# Reviewing nanobody substitutions against a Sinomonas NIPSNAP protein

The surface this nanobody covers is a largely nonpolar patch where helices meet strands on a NIPSNAP domain-containing protein from Sinomonas. The target sequence may be one domain of that protein. All structures here are computed, and whether binding rises or falls is a prediction that no experiment has checked.

Target sequence: MYRLRAVCIVQYGKFREFAGLAKRISDVCEAKGWAKPRLLVPTAGANNEAVLEFEYPDLATLEAENRSQMTDPEFMGPYRESAAYIYPQTARTEIYEDAFDIA

Starting nanobody: QVQLVESGGGVVQPGRSLRLSCAASGSTSSIVAMGWYRQAPGKQRELVASIFLRNGPTNYADSVKGRFTISRDNSKNTMYLQMNSLKPEDTAVYYCYAFVTLPGPAFLNLFKLYWGQGTQVTVSS

Predicted structure:
Amino acid sequence: MYRLRAVCIVQYGKFREFAGLAKRISDVCEAKGWAKPRLLVPTAGANNEAVLEFEYPDLATLEAENRSQMTDPEFMGPYRESAAYIYPQTARTEIYEDAFDIA
Amino acid sequence: QVQLVESGGGVVQPGRSLRLSCAASGSTSSIVAMGWYRQAPGKQRELVASIFLRNGPTNYADSVKGRFTISRDNSKNTMYLQMNSLKPEDTAVYYCYAFVTLPGPAFLNLFKLYWGQGTQVTVSS
């Protein structure tokens, strides 16, 4: 199991707007049959951090969906709009693999 | 660009061993994972084994666990698949792959899979 995390810091007072865009992304993913993300925020951790987390069974599925998303205006529209509500320099993408399932 | 060249395939009897190699060349510093898929005649391509290059986690298909071992020599950009206790069911074309991260539009990453041309493994008496 692989987890892709899109991580950013949301501007103060802009979380509602950011979460609305994240919901639109989630709805697009569901409608297209792509992995549906979770929106996560730290209970303890960095202030105003937000994470969209996607789960994939293998790296081939991750690559194919990532490629389709990057060329889909329904996905990319809300994704680009989110730049107005975050600090763009803080945005990063991370990929994790479930380690206990590997060993 | 990443180029992958497999070697080590062949014809062996059941119960014997083979060692596959996959040599990576080109822009290899962007590779984050490598592994093997196989495709038997009339079947879909299936994951056999994978390895993450920085931390070294490995993953195996249930059908090969305990018999196959994936490893990598980081200094040589070469990945190996040691295949022990081979069975007729392991007969397939084995493809090496490399998973690569690339800069994407805005603050996103792109991901790319590169494939080798495949090497035939045949297990028969």
């Amino acid at each position: 199991m692989y987890r892709l995390r899109a991580v950013c810091i949301v501007q103060y007072g802009k979380f509602r707007e950011f979460a609305g865009l994240a919901k639109r992304i989630s709805d697009v993913c569901e409608a297209k049959g792509w992995a549906k993300p979770r929106l996560l925020v730290p209970t303890a951790g960095a202030n105003n951090e937000a994470v969209l987390e996607f789960e994939y069974p293998d790296l081939a599925t991750l690559e194919a969906e990532n490629r389709s998303q990057m060329t889909d205006p329904e996905f990319m529209g809300p994704y680009r709009e989110s730049a107005a509500y975050i600090y763009p320099q803080t945005a990063r993408t991370e990929i994790y693999e479930d380690a206990f399932d590997i060993a | 660009q990443v180029q992958l060249v497999e070697s080590g395939g062949g014809v062996v009897q059941p119960g014997r061993s083979l060692r596959l190699s996959c040599a990576a060349s080109g822009s290899t510093s962007s590779i984050v994972a490598m592994g093997w898929y196989r495709q038997a005649p009339g079947k879909q391509r299936e994951l056999v084994a994978s390895i993450f290059l920085r931390n070294g986690p490995t993953n195996y298909a249930d059908s090969v666990k305990g018999r196959f071992t994936i490893s990598r020599d980081n200094s040589k950009n070469t990945m190996y698949l040691q295949m022990n206790s081979l069975k007729p069911e392991d007969t397939a074309v084995y493809y090496c792959y490399a998973f690569v991260t690339l800069p994407g539009p805005a603050f996103l990453n792109l991901f790319k899979l590169y494939w080798g041309q495949g090497t035939q493994v045949t297990v028969s008496s």

Residues are numbered sequentially along each chain, not by an antibody scheme. At the start, the binder's CDR3 loop lies against the target's helices, from Leu59 to Met70 and from Met76 to Ala83, and reaches strand residues Leu4, Thr93 and Ile95. CDR2 touches target Tyr2 and Ile102. Each trial makes substitutions in the binder and is compared with the parent, the best design up to that point.

## Trial 1: glycine in place of Phe107, tyrosine in place of Leu108, alanine in place of Asn109

The predicted effect is positive, and all three CDR3 substitutions carry forward. Glycine gives up the old ring's packing on target Tyr79, Ala83, Ile86 and Ala91. Position 108 keeps target Tyr79 but trades Met70 and Met76 for Ala6, Ala91 and Arg92, while the backbone hydrogen bond at 109 moves from target Asn66 to Thr93. The loop appears to settle toward the strands, though no single substitution can take the credit.

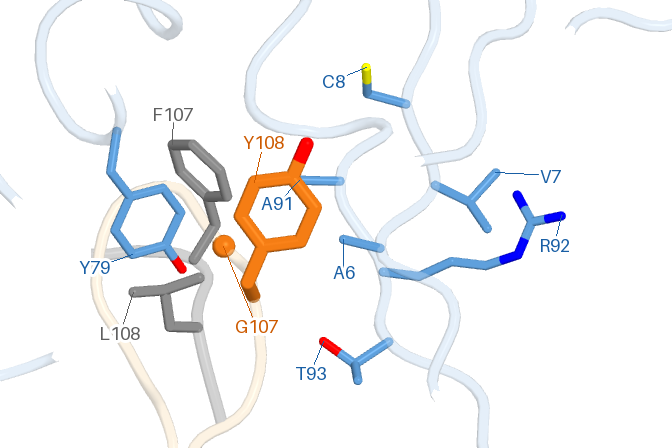
Tyrosine in place of Leu108 and glycine in place of Phe107 near target Ala6, Tyr79, Ala91 and Arg92, with old side chains gray, new ones orange and target residues blue. Here and below, any dashes link polar atoms that lie close in one sampled model; the text follows the consensus of the predictions, so the two can differ.

## Trial 2: histidine in place of Ala106, aspartate in place of Leu113

This CDR3 pair is far less likely to bind, by the model, and is dropped. In the parent, Ala106 grazes target Pro88 and Ala91, and Leu113 rests on target Ala60 and Glu63. The variant has no reliable pose to inspect, but aspartate could be repelled by Glu63.

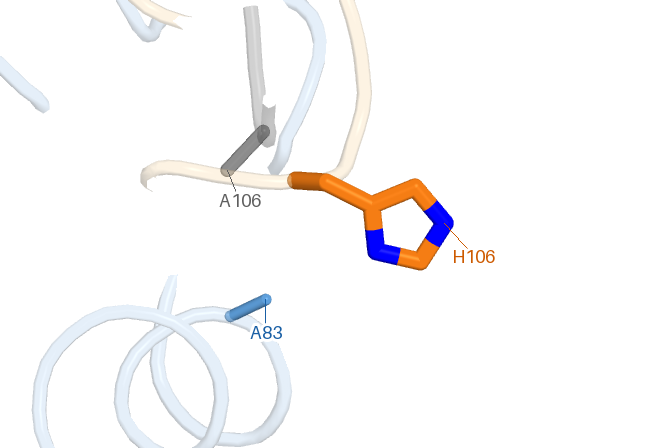
Histidine in place of Ala106, beside target Ala83.

## Trial 3: isoleucine in place of Tyr108, arginine in place of Lys112

Computed binding goes down, so the parent stays. Tyr108 had lain against target Ala6, Tyr79, Ala91 and Arg92, whereas its CDR3 neighbor Lys112 only brushed target Glu63. Losing the ring is the likelier cause, but the model cannot place this variant with confidence.

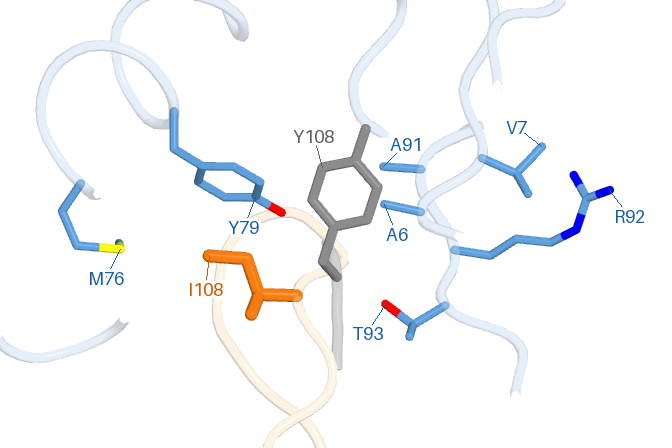
Isoleucine in place of Tyr108, near target Ala6, Tyr79, Ala91 and Arg92.

## Trial 4: isoleucine in place of Ala33

This CDR1 substitution comes out behind in the prediction and is not kept. Ala33 sits just within reach of target Leu59. A branched side chain may crowd that spot, although the modelled complex is too uncertain to tell.

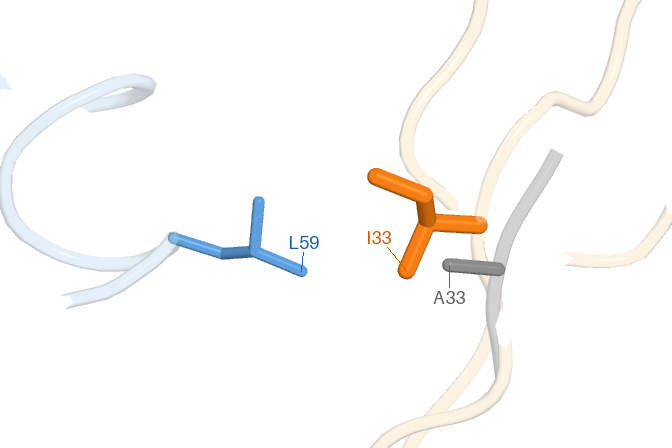
Isoleucine in place of Ala33, beside target Leu59.

## Trial 5: phenylalanine in place of Pro57, leucine in place of Ala106

The design is predicted to bind more tightly and becomes the parent. In CDR2, Phe57 meets target Ile102 as proline did. In CDR3, Leu106 replaces alanine's faint contacts with packing on target Tyr79 and Ala83, a nonpolar surface suited to leucine. That plausibly explains the gain, but the substitutions are not tested apart.

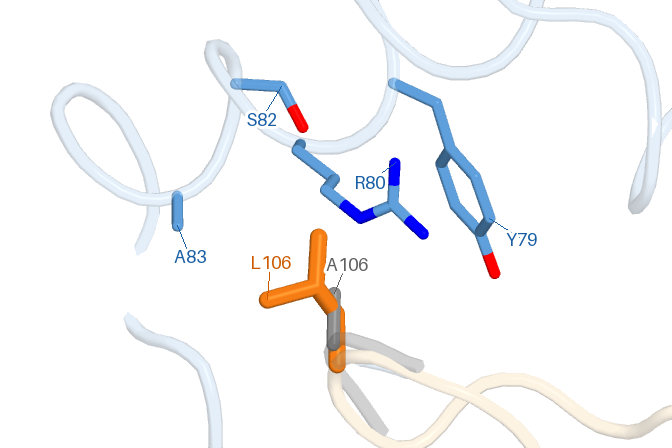
Leucine in place of Ala106, near target Tyr79, Arg80 and Ala83.

## Trial 6: methionine in place of Phe52, tyrosine in place of Phe57, arginine in place of Tyr108

The predicted effect is negative, and the parent stands. In CDR2, Met52 only skims target Tyr2, Leu59 and Glu97, where phenylalanine packed, and Tyr57 retains target Ile102. Arg108 hydrogen-bonds to target Asn66 and Gln69 and lies on Met70 and Tyr79, but leaves Ala6, Ala91 and Arg92. Its polar bonds may not repay the lost ring packing.

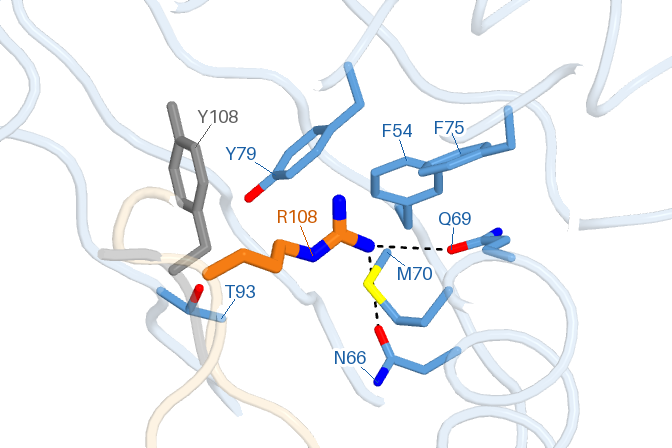
Arginine in place of Tyr108, near target Asn66, Gln69, Met70 and Tyr79.

## Trial 7: glutamate in place of Phe111, methionine in place of Leu113

The model expects weaker binding, and neither CDR3 substitution is kept. Phe111 occupies a pocket between helix and strands, lined by target Leu4, Leu62, Asn66, Thr93 and Ile95. Glutamate hydrogen-bonds to Asn66 but loses Leu4 and Thr93, and it brings a charge against Leu62 and Ile95. That probably outweighs Met113 adding target Leu59 to its contacts.

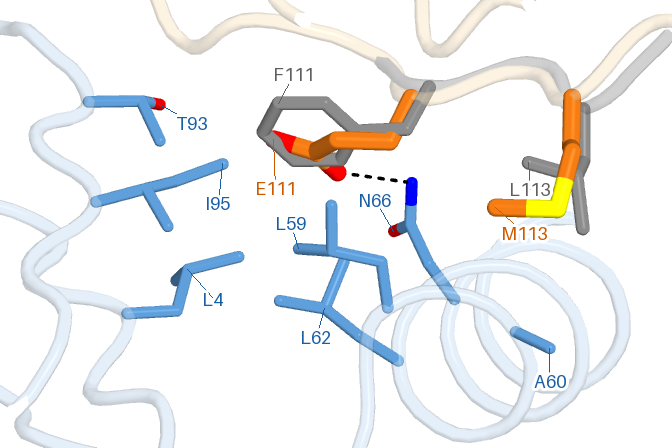
Glutamate in place of Phe111 and methionine in place of Leu113, near target Leu4, Leu59, Leu62, Asn66 and Ile95.

## Trial 8: isoleucine in place of Phe52

Computed binding goes up, and Ile52 joins the parent in CDR2. Phenylalanine packed on target Tyr2, Leu59 and Glu97, while isoleucine only grazes Glu97. The contacts do not explain the gain.

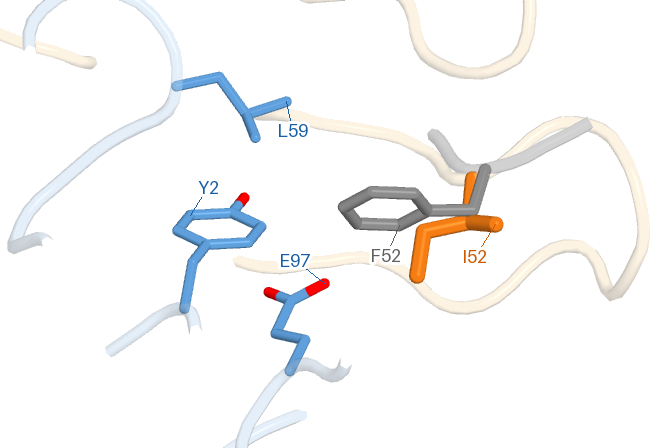
Isoleucine in place of Phe52, near target Tyr2, Leu59 and Glu97.

## Trial 9: phenylalanine in place of Tyr97, isoleucine in place of Phe99

This variant falls far behind in the prediction and is set aside. At the base of CDR3, position 97 loses its light touch on target Leu59. Ile99 holds Leu59 but no longer reaches target Leu62 or Ile95, suggesting that this hydrophobic cluster needs the longer ring. A new hydrogen bond from binder Ser50 to target Tyr2 does not compensate.

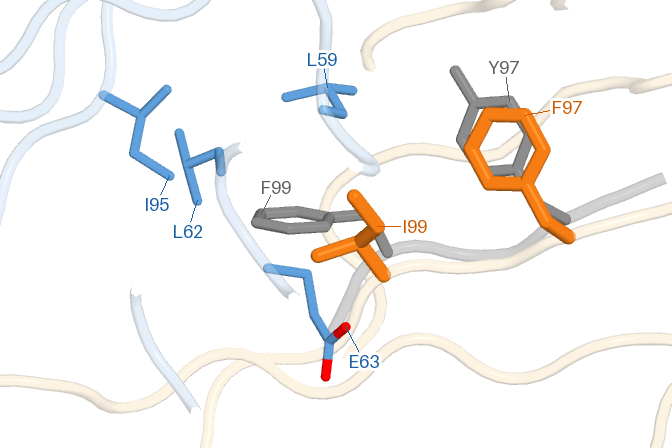
Isoleucine in place of Phe99 and phenylalanine in place of Tyr97, near target Leu59, Leu62 and Ile95.

## Trial 10: histidine in place of Tyr108

The design is less likely to bind, by the model, so tyrosine stays. Histidine keeps the packing on target Ala6, Tyr79, Ala91 and Arg92, and adds hydrogen bonds to Thr93 and the backbone of Arg92. Contacts alone would suggest a gain; perhaps the smaller, more polar ring fills the space less well and costs more to bury.

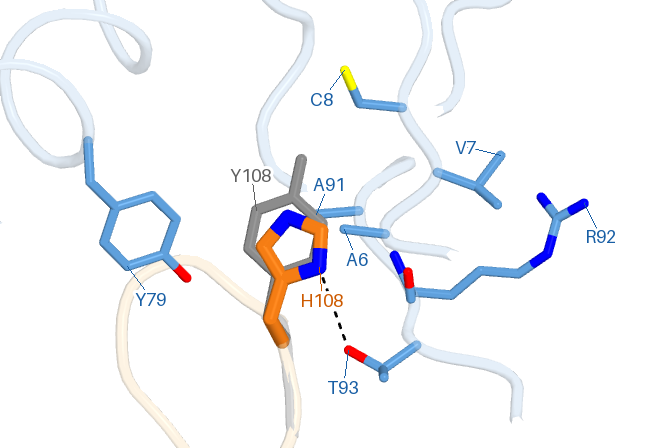
Histidine in place of Tyr108, near target Ala6, Tyr79, Arg92 and Thr93.

## Trial 11: tyrosine in place of Ala109, tyrosine in place of Phe111

The predicted effect of this CDR3 pair is negative, leaving the parent unchanged. Tyr109 preserves alanine's packing and backbone bond with target Thr93. Tyr111 keeps target Leu4, Leu62, Thr93 and Ile95, and meets Asn66 through a backbone hydrogen bond instead of packing. A hydroxyl may sit poorly in this nonpolar pocket, but either substitution could be responsible.

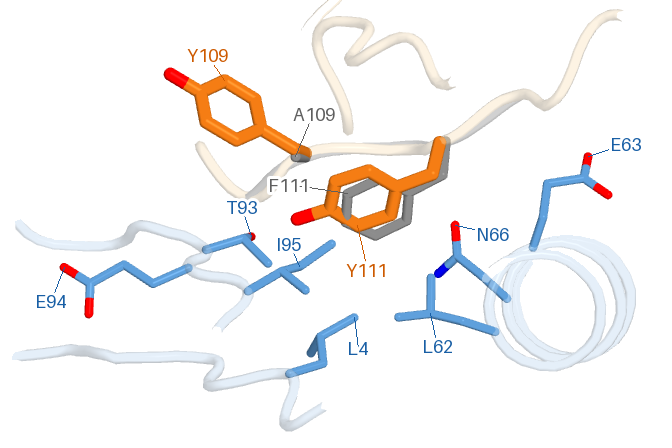
Tyrosine in place of both Phe111 and Ala109, near target Leu4, Leu62, Asn66, Thr93 and Ile95.

## Trial 12: glutamate in place of Phe111

Computed binding goes down sharply, and the parent is retained. As in trial 7, glutamate bonds to target Asn66 and touches Leu62 and Ile95, but gives up Leu4 and Thr93. This time the loss belongs to one substitution, supporting the inference that the pocket favors a hydrophobic ring over a charge.

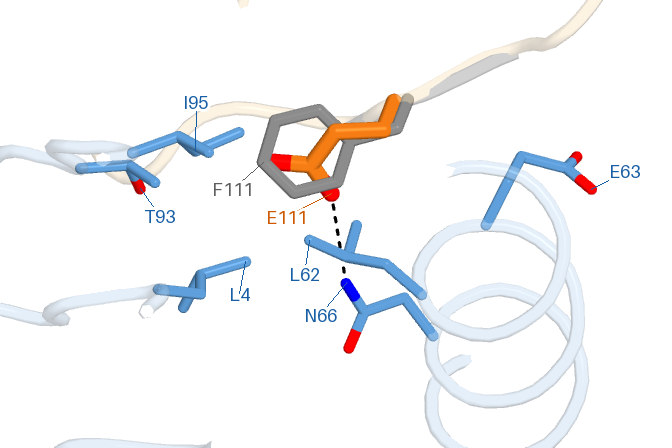
Glutamate in place of Phe111, near target Leu4, Leu62, Asn66 and Ile95.

## Trial 13: leucine in place of Ala109, isoleucine in place of Leu110

Predicted binding is about level, so the parent stays. Leu109 keeps the backbone bond and packing at target Thr93, Ile110 takes over the contact with target Met70, and binder Phe111 slips off Thr93. A backbone bond needs no particular side chain, which may explain the tolerance in this stretch of CDR3.

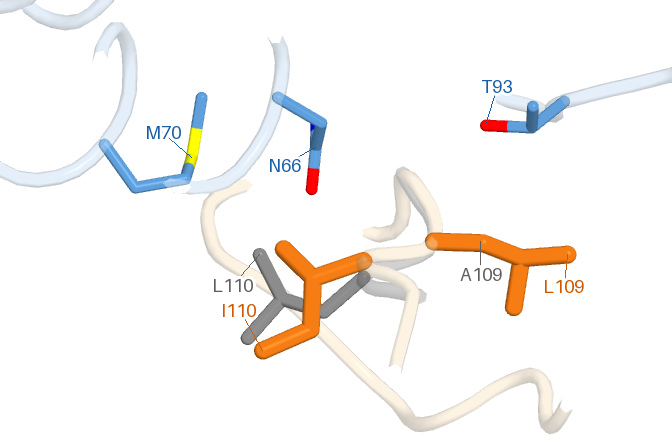
Leucine in place of Ala109 and isoleucine in place of Leu110, near target Asn66, Met70 and Thr93.

## Trial 14: alanine in place of Tyr108, arginine in place of Phe111

The variant is predicted to bind much more weakly and is discarded. It removes both the ring against target Ala6 and Tyr79 and the ring in the pocket at target Leu4, Leu62 and Ile95. No dependable pose emerges, consistent with the loss of two CDR3 anchors.

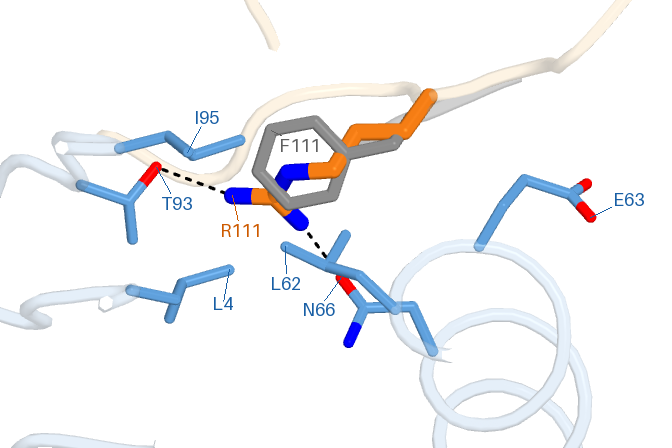
Arginine in place of Phe111, near target Leu4, Leu62, Asn66 and Ile95.

## Trial 15: leucine in place of Phe57, leucine in place of Asn59, proline in place of Leu113

These substitutions come out behind in the prediction and go no further. In CDR2, position 57 loses its faint contact with target Ala99 and Ile102, and position 59 exchanges a hydrogen bond to target Glu97 for packing on Tyr2. Pro113 keeps target Glu63 but releases Ala60. Binder Tyr37 and Tyr97 gain contacts at that helix, apparently too little to offset the losses.

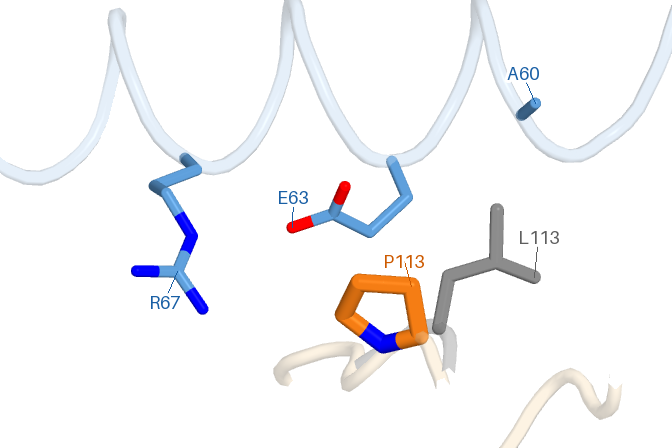
Proline in place of Leu113, near target Ala60, Glu63 and Arg67.

## Trial 16: isoleucine in place of Thr58, glycine in place of Tyr108, leucine in place of Phe111

Computed binding goes down, and the parent holds. In CDR2, position 58 loses a marginal contact with target Ile102. Gly108 merely brushes target Tyr79 and Thr93, Leu111 retains only target Asn66 and Ile95, and binder Leu110 leaves target Met70. Binder Leu106 gains target Arg80 and Gly107 bonds to the backbone of target Thr93, but these seem unable to replace the two rings.

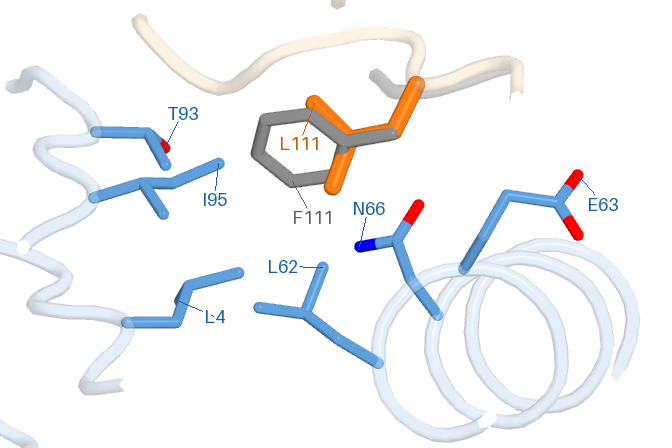
Leucine in place of Phe111, near target Leu4, Leu62, Asn66 and Ile95.

## Trial 17: glutamine in place of Thr101, phenylalanine in place of Pro105

The predicted effect is strongly positive, and this CDR3 pair carries forward. Thr101 had no steady contact, and glutamine only just reaches target Thr93. Pro105 packed on and hydrogen-bonded to target Tyr79; Phe105 spreads across Met76, Tyr79 and Arg80, and binder Leu106 now supplies the backbone bond. Gly107 gains backbone hydrogen bonds to target Thr93, while Tyr108 leaves target Ala91 and Arg92, and Asn59 loses its bond to target Glu97. Broader helix coverage and a better-seated loop are plausible causes, though neither substitution is isolated.

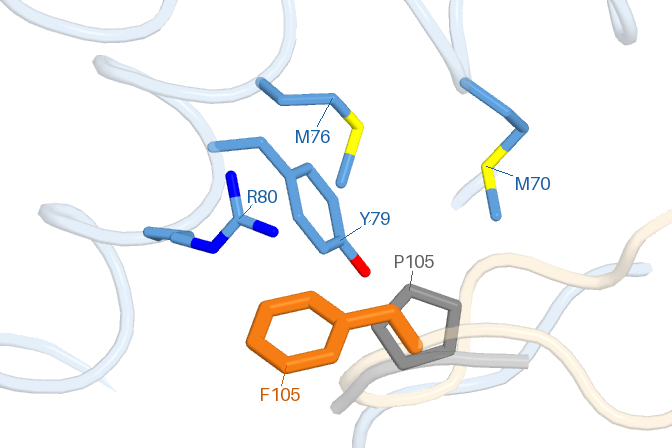
Phenylalanine in place of Pro105, near target Met76, Tyr79 and Arg80.

## Trial 18: threonine in place of Asn59, tyrosine in place of Leu110

The design is much less likely to bind, by the model, and the parent stays. In CDR2, position 59 trades packing on target Ile102 for a hydrogen bond to Glu97. Tyr110 grazes target Asn66 as leucine did, but no longer Met70. Elsewhere, the backbone bond to target Tyr79 shifts from Leu106 to Phe105, Gly107 loses its bond to the backbone of target Thr93, and Ile52 leaves target Glu97. Despite added packing by Phe57 and Tyr108, the loop may be less well seated.

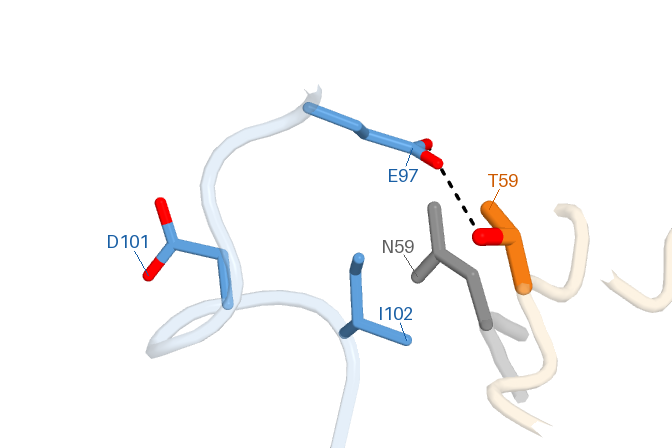
Threonine in place of Asn59, near target Glu97, Asp101 and Ile102.

## The resulting design

The best design is that of trial 17, which has a confidently modelled interface and is predicted to bind far more tightly than the start. Its substitutions are Ile52, Phe57, Gln101, Phe105, Leu106, Gly107, Tyr108 and Ala109.

Final nanobody: QVQLVESGGGVVQPGRSLRLSCAASGSTSSIVAMGWYRQAPGKQRELVASIILRNGFTNYADSVKGRFTISRDNSKNTMYLQMNSLKPEDTAVYYCYAFVQLPGFLGYALFKLYWGQGTQVTVSS

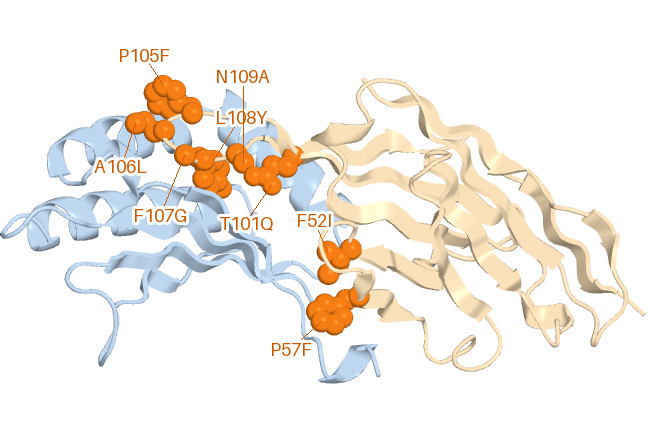
The final complex, with the target pale blue, the binder pale orange and side chains that differ from the start as orange spheres.

## What this target wants from a binder

The predictions favor an interface carried by CDR3, with aromatic side chains on the target's nonpolar surfaces. Binder Phe111 fills the pocket at target Leu4, Leu62, Thr93 and Ile95, and Phe99 covers target Leu59, Leu62 and Ile95. In the final model, Tyr108 lies against target Ala6, Met70, Phe75 and Tyr79 and hydrogen-bonds to Gln69. Every variant replacing one of these rings falls behind, although only histidine at 108 and glutamate at 111 are tested alone.

Around them, the model favors phenylalanine at 105 and leucine at 106 along the target helix from Met76 to Ala83, and leucine at 113 on target Ala60 and Glu63. Gly107 and Ala109 hold target Thr93 through their backbones, and leucine appears tolerated at 109. In CDR2, isoleucine is preferred to phenylalanine at 52, for reasons the contacts leave open.

The predictions argue against charge at 111, smaller side chains at the aromatic anchors and isoleucine at 33, and less certainly against an acidic residue at 113. They also discourage giving up a well-packed hydrophobic ring for extra side-chain hydrogen bonds.